# Side-chain replacements in a nanobody against Ping_3043

The target was the UPF0235 protein Ping_3043 from Psychromonas ingrahamii.

Target sequence: MAVDNLQYEGEDLLLRLVLQPKSSRDQFIGLLGDELKIAITAPPVDGKANAHLIKFLSKQFKVAKGAIIIEKGLLSRHKRVRVCAPKKMPEFFNSLNE

Starting nanobody, numbered sequentially along the chain: DVQLVESGGGLVQPGGSLRLSCAASGFTSNSYIMGWFRQAPGKEREFIGAILVRSGLTWYAYSEKGRFTISRDNSKNTLYLQMNSLRPEDTAVYYCAANIDGSFRPSSYQYWGQGTLVTVSS

Predicted starting complex, target first:
């Protein structure tokens, strides 16, 4: 399976994401086409969703928040995100059935 | 004893295709990553792409989009690299590697094969 929502540039992981804000819990949902769907509890207002996404990814990949960079889609549910030198693969990726 | 053995290298003309194999043995679980790397003469080793053994999820170096495909035969514990539209600059020793520490990082591979030479020349 080719997965365009994950690529590597140097030591950095590049992700194509789609957010589901105002969810009951933060979690990876699954692959939706060429995007990785992520639920977050934050409302979709004034950067709150972005800050919450950064915090979630920071914990999941075990990197500092500064290592999570939203490169495109700051005002959109559809985002391109860089995770600098991720130290841990979230278990979600091991449990995907393809 | 983890062992990785590459095969399938050889001489191929520009524009041609080649499939490399990596036979893996000695792993006690399916919770690891297998990857392909290459090293051209005088250059640093370059990450090509990887696969999660358990889920089959693949990912590639940004620069390698579109020409190389990674797959795996679970029943034979064999990793493949299908290379198409080969160019002289693809000439390198190609390495199979395994990452058991759970990181996505190309610098986190602990087990390495001996390599197989691919030469792309007319």
């Amino acid at each position: 399976m080719a997965v365009d929502n994950l690529q590597y540039e140097g030591e950095d992981l590049l992700l194509r994401l789609v957010l589901q804000p105002k969810s009951s819990r933060d979690q990876f949902i699954g692959l939706l086409g060429d995007e990785l769907k992520i639920a977050i509890t934050a409302p979709p207002v004034d950067g709150k969703a972005n800050a919450h996404l950064i915090k979630f990814l920071s914990k999941q990949f075990k990197v500092a928040k500064g290592a999570i960079i939203i490169e495109k889609g700051l005002l959109s549910r559809h985002k391109r995100v860089r995770v600098c030198a991720p130290k841990k693969m979230p278990e979600f990726f091991n449990s995907l059935n393809e | 004893d983890v062992q990785l053995v590459e095969s399938g290298g050889g001489l191929v003309q520009p524009g041609g295709s080649l499939r490399l194999s990596c036979a893996a043995s000695g792993f006690t679980s399916n919770s690891y990553i297998m990857g392909w790397f290459r090293q051209a003469p005088g250059k640093e080793r370059e990450f090509i792409g990887a696969i999660l053994v358990r889920s089959g999820l693949t990912w590639y170096a940004y620069s390698e989009k579109g020409r190389f495909t990674i797959s795996r035969d679970n029943s034979k514990n064999t990793l493949y690299l299908q290379m198409n539209s080969l160019r002289p600059e693809d000439t390198a020793v190609y390495y199979c590697a395994a990452n058991i520490d759970g990181s996505f990082r190309p610098s986190s591979y602990q087990y390495w094969g001996q390599g197989t030479l691919v030469t792309v020349s007319s």

Every gain, loss or tie described here, like every structure, was a computational estimate and not a measurement.

## Candidate 1: S103->W and R105->H

With S103->W and R105->H in CDR3, the nanobody was predicted to bind worse than the starting design, which remained the baseline. S103 had hydrogen-bonded to the backbone of target P86, while R105 lay against target A85 and P86. Rigid rings may have suited that loop poorly, but the candidate could not be placed reliably enough to tell.

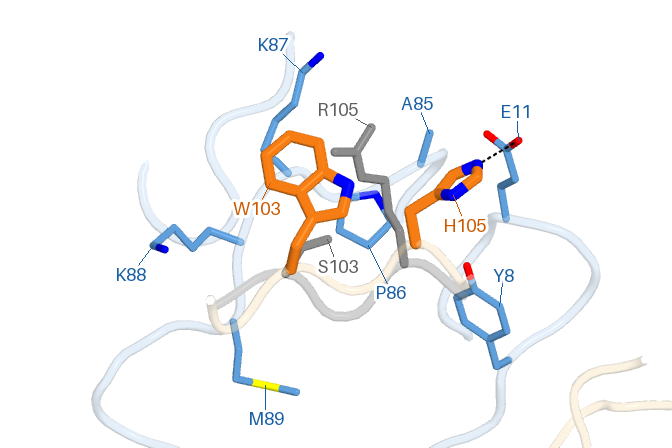
R105->H and S103->W are shown with old side chains in gray, new ones in orange, and target residues Y8, E11 and A85 through M89 in blue. These views use one predicted model apiece and draw its polar contacts as dashes; the text follows the consensus of the predictions, so the two can differ.

## Candidate 2: S31->T and F104->W

Combining S31->T in CDR1 with F104->W in CDR3 gave better predicted binding, and both were carried forward. Neither residue at 31 made a lasting contact. W104 kept the phenylalanine's contacts with target Y8, L13, F61, M89 and F93, traded L6 for P86, and hydrogen-bonded to the K88 backbone in place of a bond to Y8. An indole offers a broad hydrophobic face plus an NH donor, a plausible advantage here, though this pair did not isolate it.

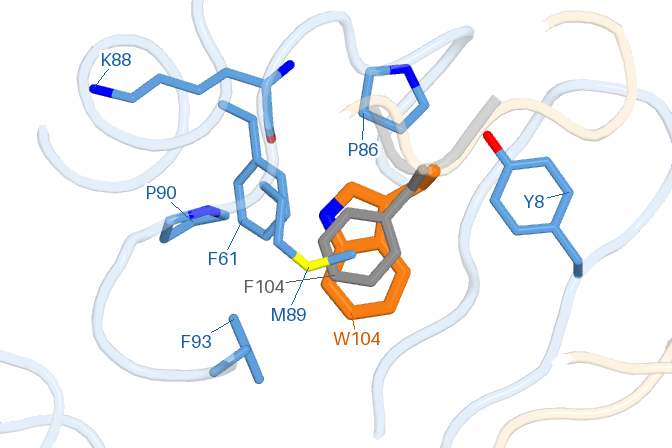
F104->W is shown among target Y8, F61, P86, K88, M89 and F93.

## Candidate 3: T58->Q and P106->R

T58->Q in CDR2 and P106->R in CDR3 made predicted binding worse and were dropped. The nanobody adopted a different pose: P106 had rested against target Y8 and E11, whereas R106 met target E98. Position 58 stayed peripheral, grazing target M89 instead of L6. Losing the compact proline may have unsettled the original orientation.

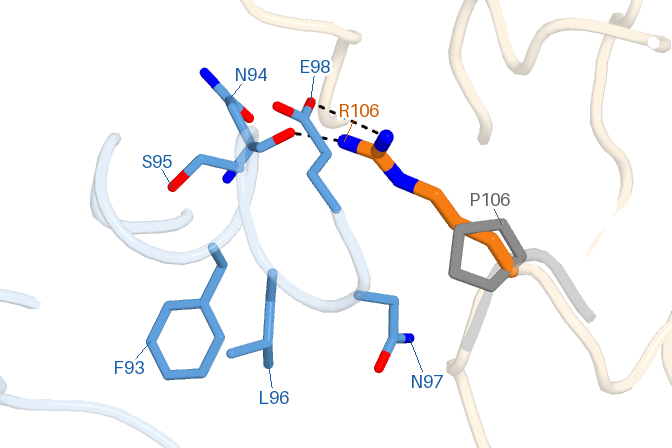
P106->R appears near target F93 through E98, with the old binder laid onto the new pose.

## Candidate 4: L57->D and W104->F

The candidate carrying L57->D in CDR2 and the reversion W104->F was predicted to bind far worse, so the baseline held. No dependable complex emerged. L57 had sat against target L6, F93 and L96, a greasy patch where a carboxylate would be costly to bury. The reversion also removed the indole that had bonded to the target's K88 backbone, so both could have contributed.

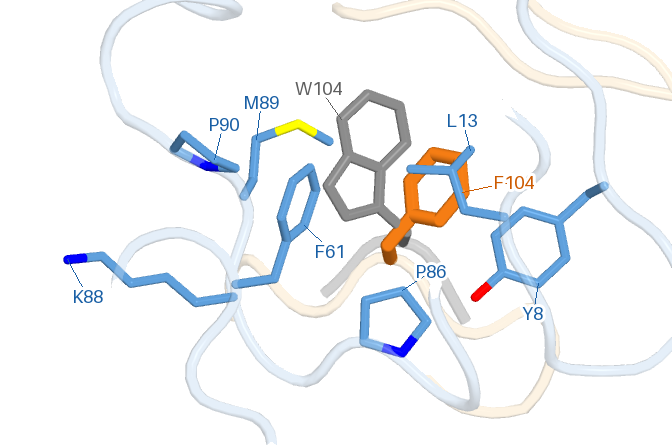
W104->F is overlaid on the earlier pose beside target Y8, L13, F61, K88 and M89.

## Candidate 5: W59->M

On its own, W59->M in CDR2 was predicted to make the nanobody bind far better, setting a new baseline. Methionine retained target L6 and Y8 while giving up M89. Nearby, binder T58 gained a hydrogen bond to target N5 and a main-chain bond with L6, and binder L57 reached target L31. The slimmer side chain probably let CDR2 settle closer to the target strand while still covering its hydrophobic surface.

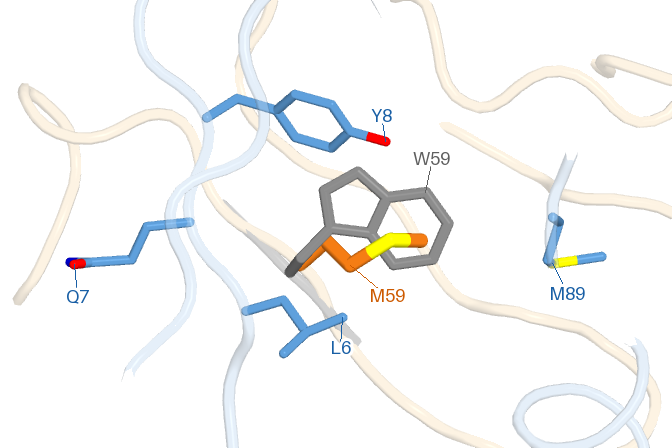
W59->M is shown with target L6, Q7, Y8 and M89.

## Candidate 6: L52->F and P106->L

Predicted binding was worse with L52->F in CDR2 and P106->L, and neither was kept. F52 added target N94 to the leucine's M89 and F93 contacts. However, L106 only brushed target G10, leaving Y8 and E11, and binder W104 lost target L6 and F93 while gaining a main-chain bond with K87. The disturbed CDR3 packing may have outweighed the additions.

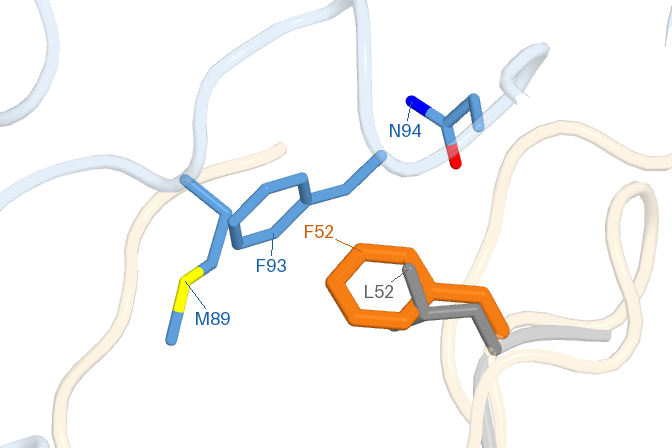
L52->F is drawn beside target M89, F93 and N94.

## Candidate 7: R54->K and G102->D

R54->K in CDR2 with G102->D in CDR3 left predicted binding about the same, and the baseline stayed. K54 kept the salt bridge to target E98 but lost the arginine's bridge to E91 and contact with N94. D102 preserved the main-chain bond with target M89 and formed a salt bridge to K88. Gains and losses may have cancelled.

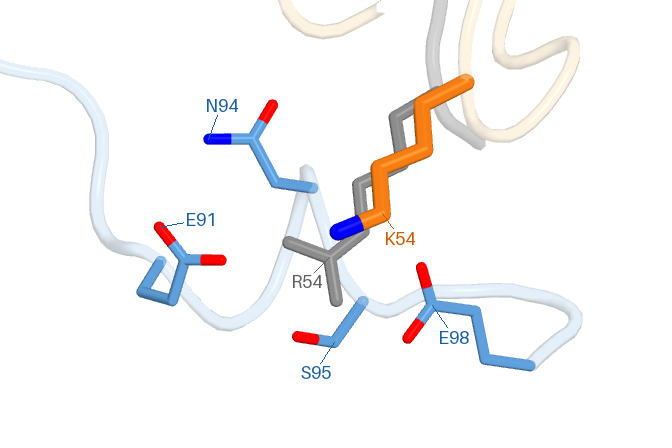
R54->K is shown near target E91, N94, S95 and E98.

## Candidate 8: L52->I and P106->D

Pairing L52->I with P106->D produced far worse predicted binding, and the pair was discarded. I52 still touched target M89 and F93 and added N94, but D106 had no stable partner. Binder W104 also lost its backbone bond to target Y8 and its contact with F93. Aspartate would be a poor substitute for a proline lying against the target's aromatic Y8 and acidic E11.

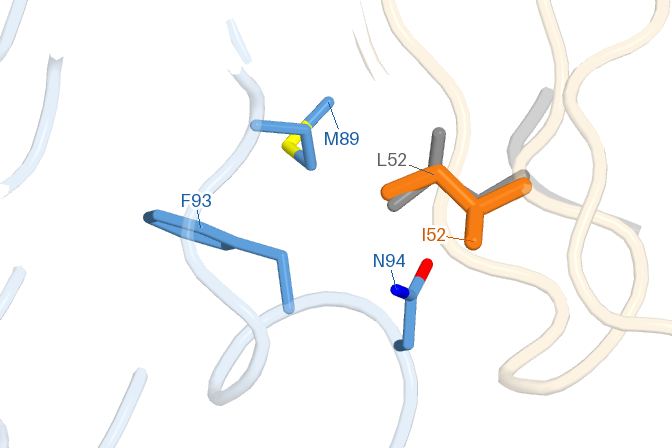
L52->I appears alongside target M89, F93 and N94.

## Candidate 9: M59->V

With M59->V alone, the nanobody was predicted to bind about as well as the baseline, which kept its methionine. Valine covered target L6 and Y8 and added Q7, although binder T58 lost its hydrogen bonds to target N5 and L6. Those bonds therefore seemed insufficient to explain methionine's advantage over tryptophan. The common feature of methionine and valine was a hydrophobic side chain of modest bulk.

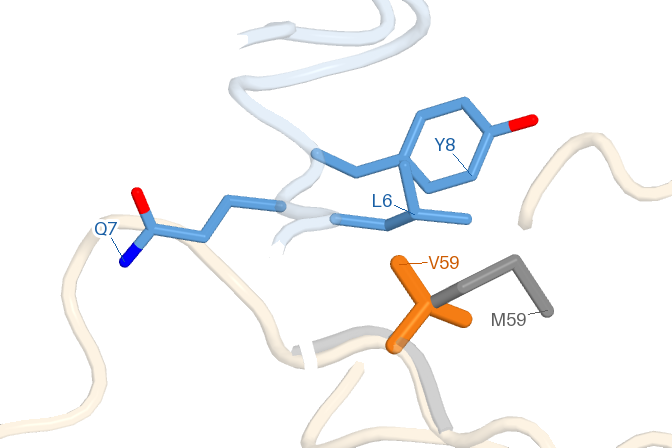
M59->V is drawn against target L6, Q7 and Y8.

## Candidate 10: T31->Y and S55->Q

T31->Y in CDR1 and S55->Q in CDR2 led to far worse predicted binding and were not retained. Position 31 remained marginal. S55 had hydrogen-bonded to the backbone of target F93, and the longer glutamine bonded to that of N94 instead. Binder I33 and L52 both lost target M89, and L52 also lost F93, suggesting that the added bulk displaced this side of the nanobody.

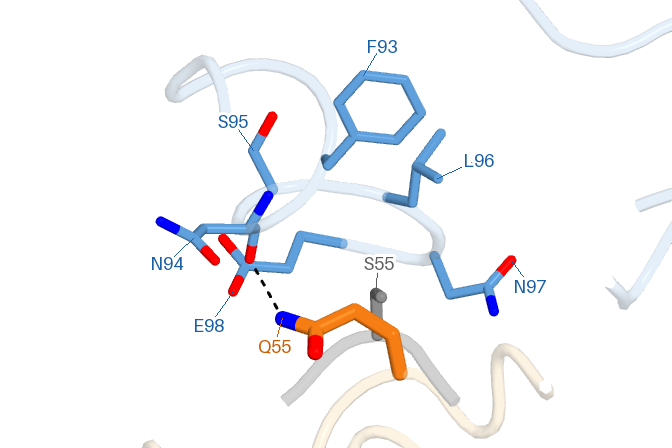
S55->Q is shown along target F93 through E98.

## Candidate 11: S103->I

Predicted binding was essentially unchanged by S103->I, so serine stayed in the baseline. It had only skimmed target P86, K87 and K88, whereas isoleucine rested against K87. Elsewhere, binder R105 gained target E11, while binder I33 and L57 lost target M89 and L31, respectively. Extra hydrophobic surface beside this lysine-bearing loop apparently brought no net benefit.

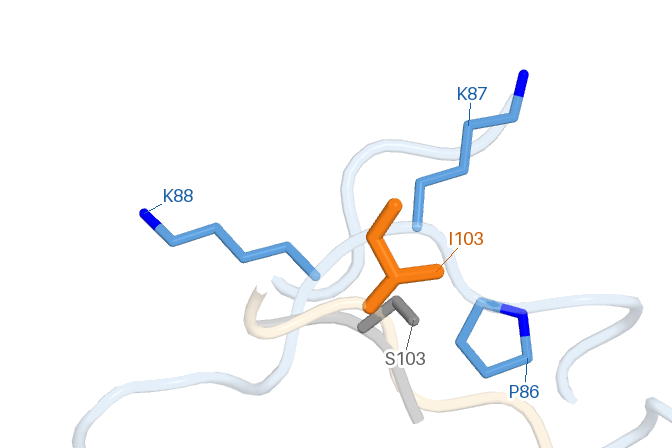
S103->I appears beside target P86, K87 and K88.

## Candidate 12: L52->V and S107->G

L52->V in CDR2 together with S107->G in CDR3 was predicted to bind better, and this became the baseline. The direct contacts did not explain it. V52 left target M89 and only grazed F93 and N94, while G107 kept the backbone bond to target E11 but lost the serine's side-chain bond. Binder R105 did gain contact with target E11 and a hydrogen bond to the P86 backbone, so the smaller residues may have let CDR3 seat more favorably.

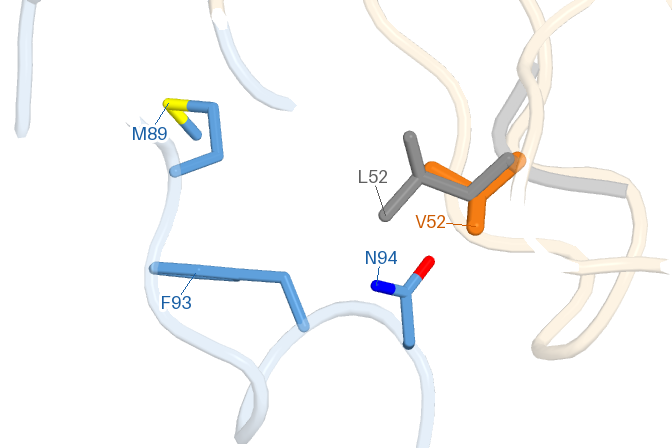
L52->V is shown with target M89, F93 and N94.

## Candidate 13: M59->W and P106->L

Introducing M59->W and P106->L made predicted binding far worse, leaving the baseline intact. The modelled placement was too uncertain to read contacts from. M59 had lain against target L6 and Y8, and P106 against target Y8 and E11. Both replacements thus added bulk around the same target tyrosine, and one undid an earlier large gain.

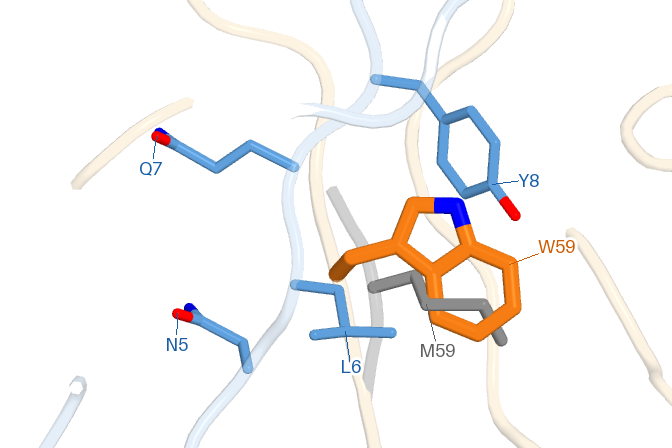
M59->W is laid onto the earlier pose next to target N5, L6, Q7 and Y8.

## Candidate 14: M59->W and G107->R

The nanobody with M59->W and G107->R was expected to bind far worse and was set aside. G107 had bonded through its backbone to target E11. Arginine might seem a natural partner for that glutamate, but there was no trustworthy structure to show a salt bridge. Given the earlier comparison at position 59, tryptophan could have accounted for the decline, leaving arginine's effect unknown.

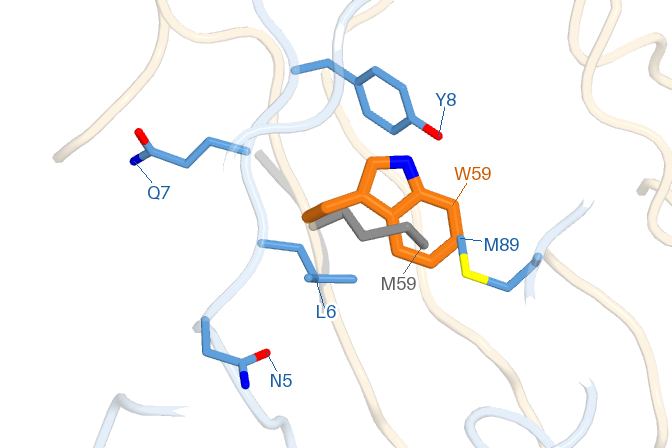
M59->W is drawn with target N5 through Y8 and M89.

## Candidate 15: S55->T and P106->A

S55->T plus P106->A gave far worse computed binding, so neither was adopted. The candidate found no convincing orientation. Threonine retained a hydroxyl, but its methyl may have crowded the spot where serine met the target's F93 backbone, N94 and L96. Alanine removed the ring that had contacted target Y8 and E11 and restrained the CDR3 backbone.

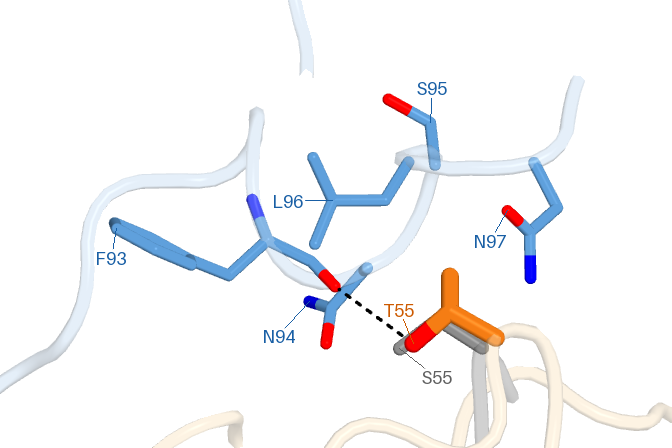
S55->T is shown near target F93 through N97.

## Candidate 16: V52->R and W104->S

With V52->R and W104->S, the prediction was for far worse binding, and the baseline stood. R52 reached further than valine, contacting target F93 and hydrogen-bonding to N94. S104 touched and hydrogen-bonded to target Y8 but lacked the tryptophan's contacts with M89 and F93. New polar bonds probably could not repay the loss of that hydrophobic burial.

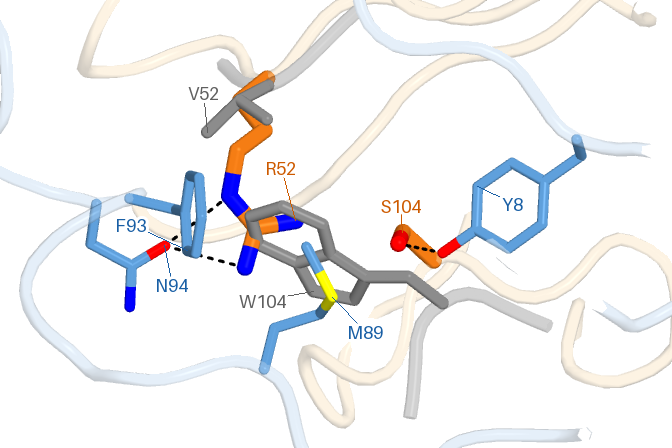
W104->S and V52->R appear among target Y8, M89, F93 and N94.

## Candidate 17: R54->L and L57->I

The CDR2 replacements R54->L and L57->I were predicted to make binding far worse and were dropped. L54 merely brushed target N94, forfeiting the arginine's salt bridges to E91 and E98. I57 kept target L6, F93 and L96 but lost V3. The missing positive charge seemed the likelier cause, consistent with the neutral candidate carrying K54, though neither replacement was tested alone.

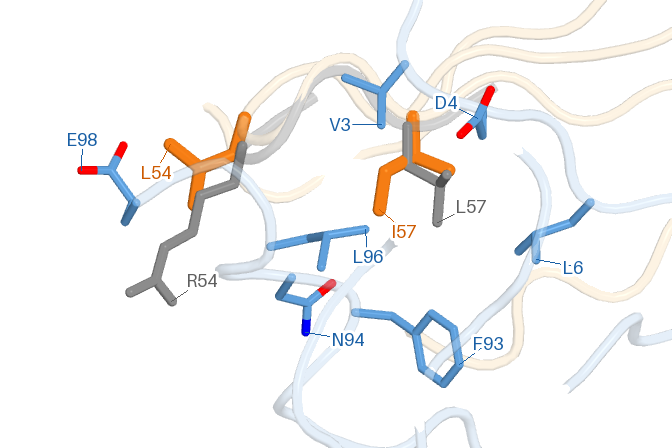
L57->I and R54->L are shown with target V3, L6, F93, N94, L96 and E98.

## Candidate 18: P106->L

By itself, P106->L yielded far worse predicted binding, so proline stayed. Leucine still contacted target Y8 and E11, so its immediate partners did not explain the decline. Contacts shifted elsewhere: binder S55, Y62 and R105 lost packing against target N94, L14 and E11, respectively, while binder W104 gained target L6. Proline's contribution may have lain in shaping CDR3, which would fit the setback in every candidate that replaced it.

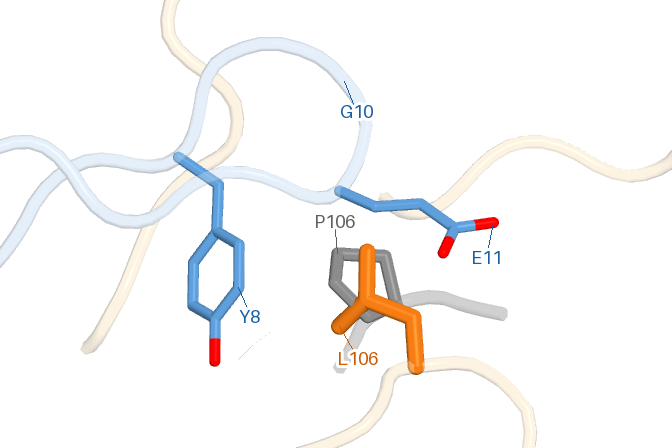
P106->L is drawn beside target Y8, G10 and E11.

## Candidate 19: V52->H and S103->F

V52->H combined with S103->F was predicted to bind far worse and was not carried forward. H52 hydrogen-bonded to target N94, which valine had only grazed, and F103 added target K88 to the serine's K87 contact. However, binder G102 lost its main-chain bond with target M89, and binder W104 lost target F93. The larger rings may have levered CDR3 out of position.

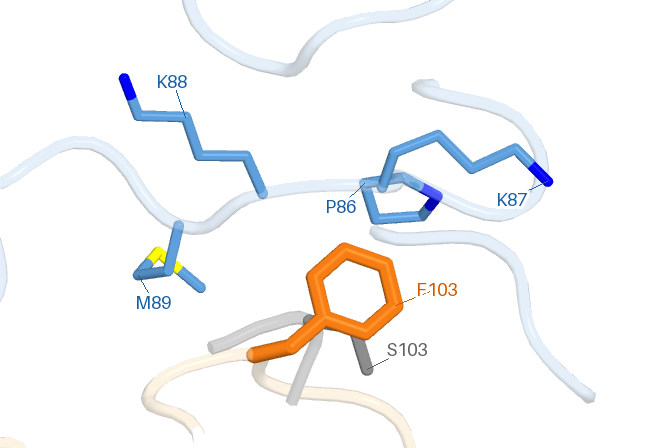
S103->F is shown along target P86, K87, K88 and M89.

## What this target wants from a binder

The best design was candidate 12, predicted to bind far better than the start. It carried S31->T, L52->V, W59->M, F104->W and S107->G.

Final sequence: DVQLVESGGGLVQPGGSLRLSCAASGFTSNTYIMGWFRQAPGKEREFIGAIVVRSGLTMYAYSEKGRFTISRDNSKNTLYLQMNSLRPEDTAVYYCAANIDGSWRPGSYQYWGQGTLVTVSS

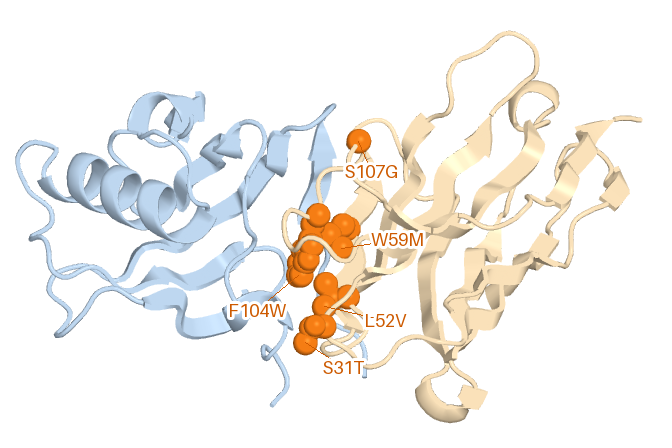
The whole final complex shows the target in pale blue, the binder in pale orange, and side chains that differ from the start as orange spheres.

The predictions favored well-fitted hydrophobic coverage of target L6, Y8, M89 and F93. In the confidently modelled final interface, that meant tryptophan at binder position 104, leucine at 57 and methionine at 59, where valine had done about as well. Proline was preferred at 106. Framework residues Y60 and Y62 made main-chain bonds with the target strand around Y8, and binder G102 did likewise with target M89.

Around that core, the predictions favored a positive charge at binder position 54 facing target E91 and E98, serine at 55 for the target's F93 backbone, and arginine at 105 for target E11 and P86. Small residues at binder positions 52 and 107 helped as a pair.

The clearest things to avoid, each isolated by a single replacement, were tryptophan at binder position 59 and leucine at 106. Paired replacements also argued, less directly, against an acid at 57, a small polar residue at 104, loss of charge at 54, and extra bulk at 52 or 55.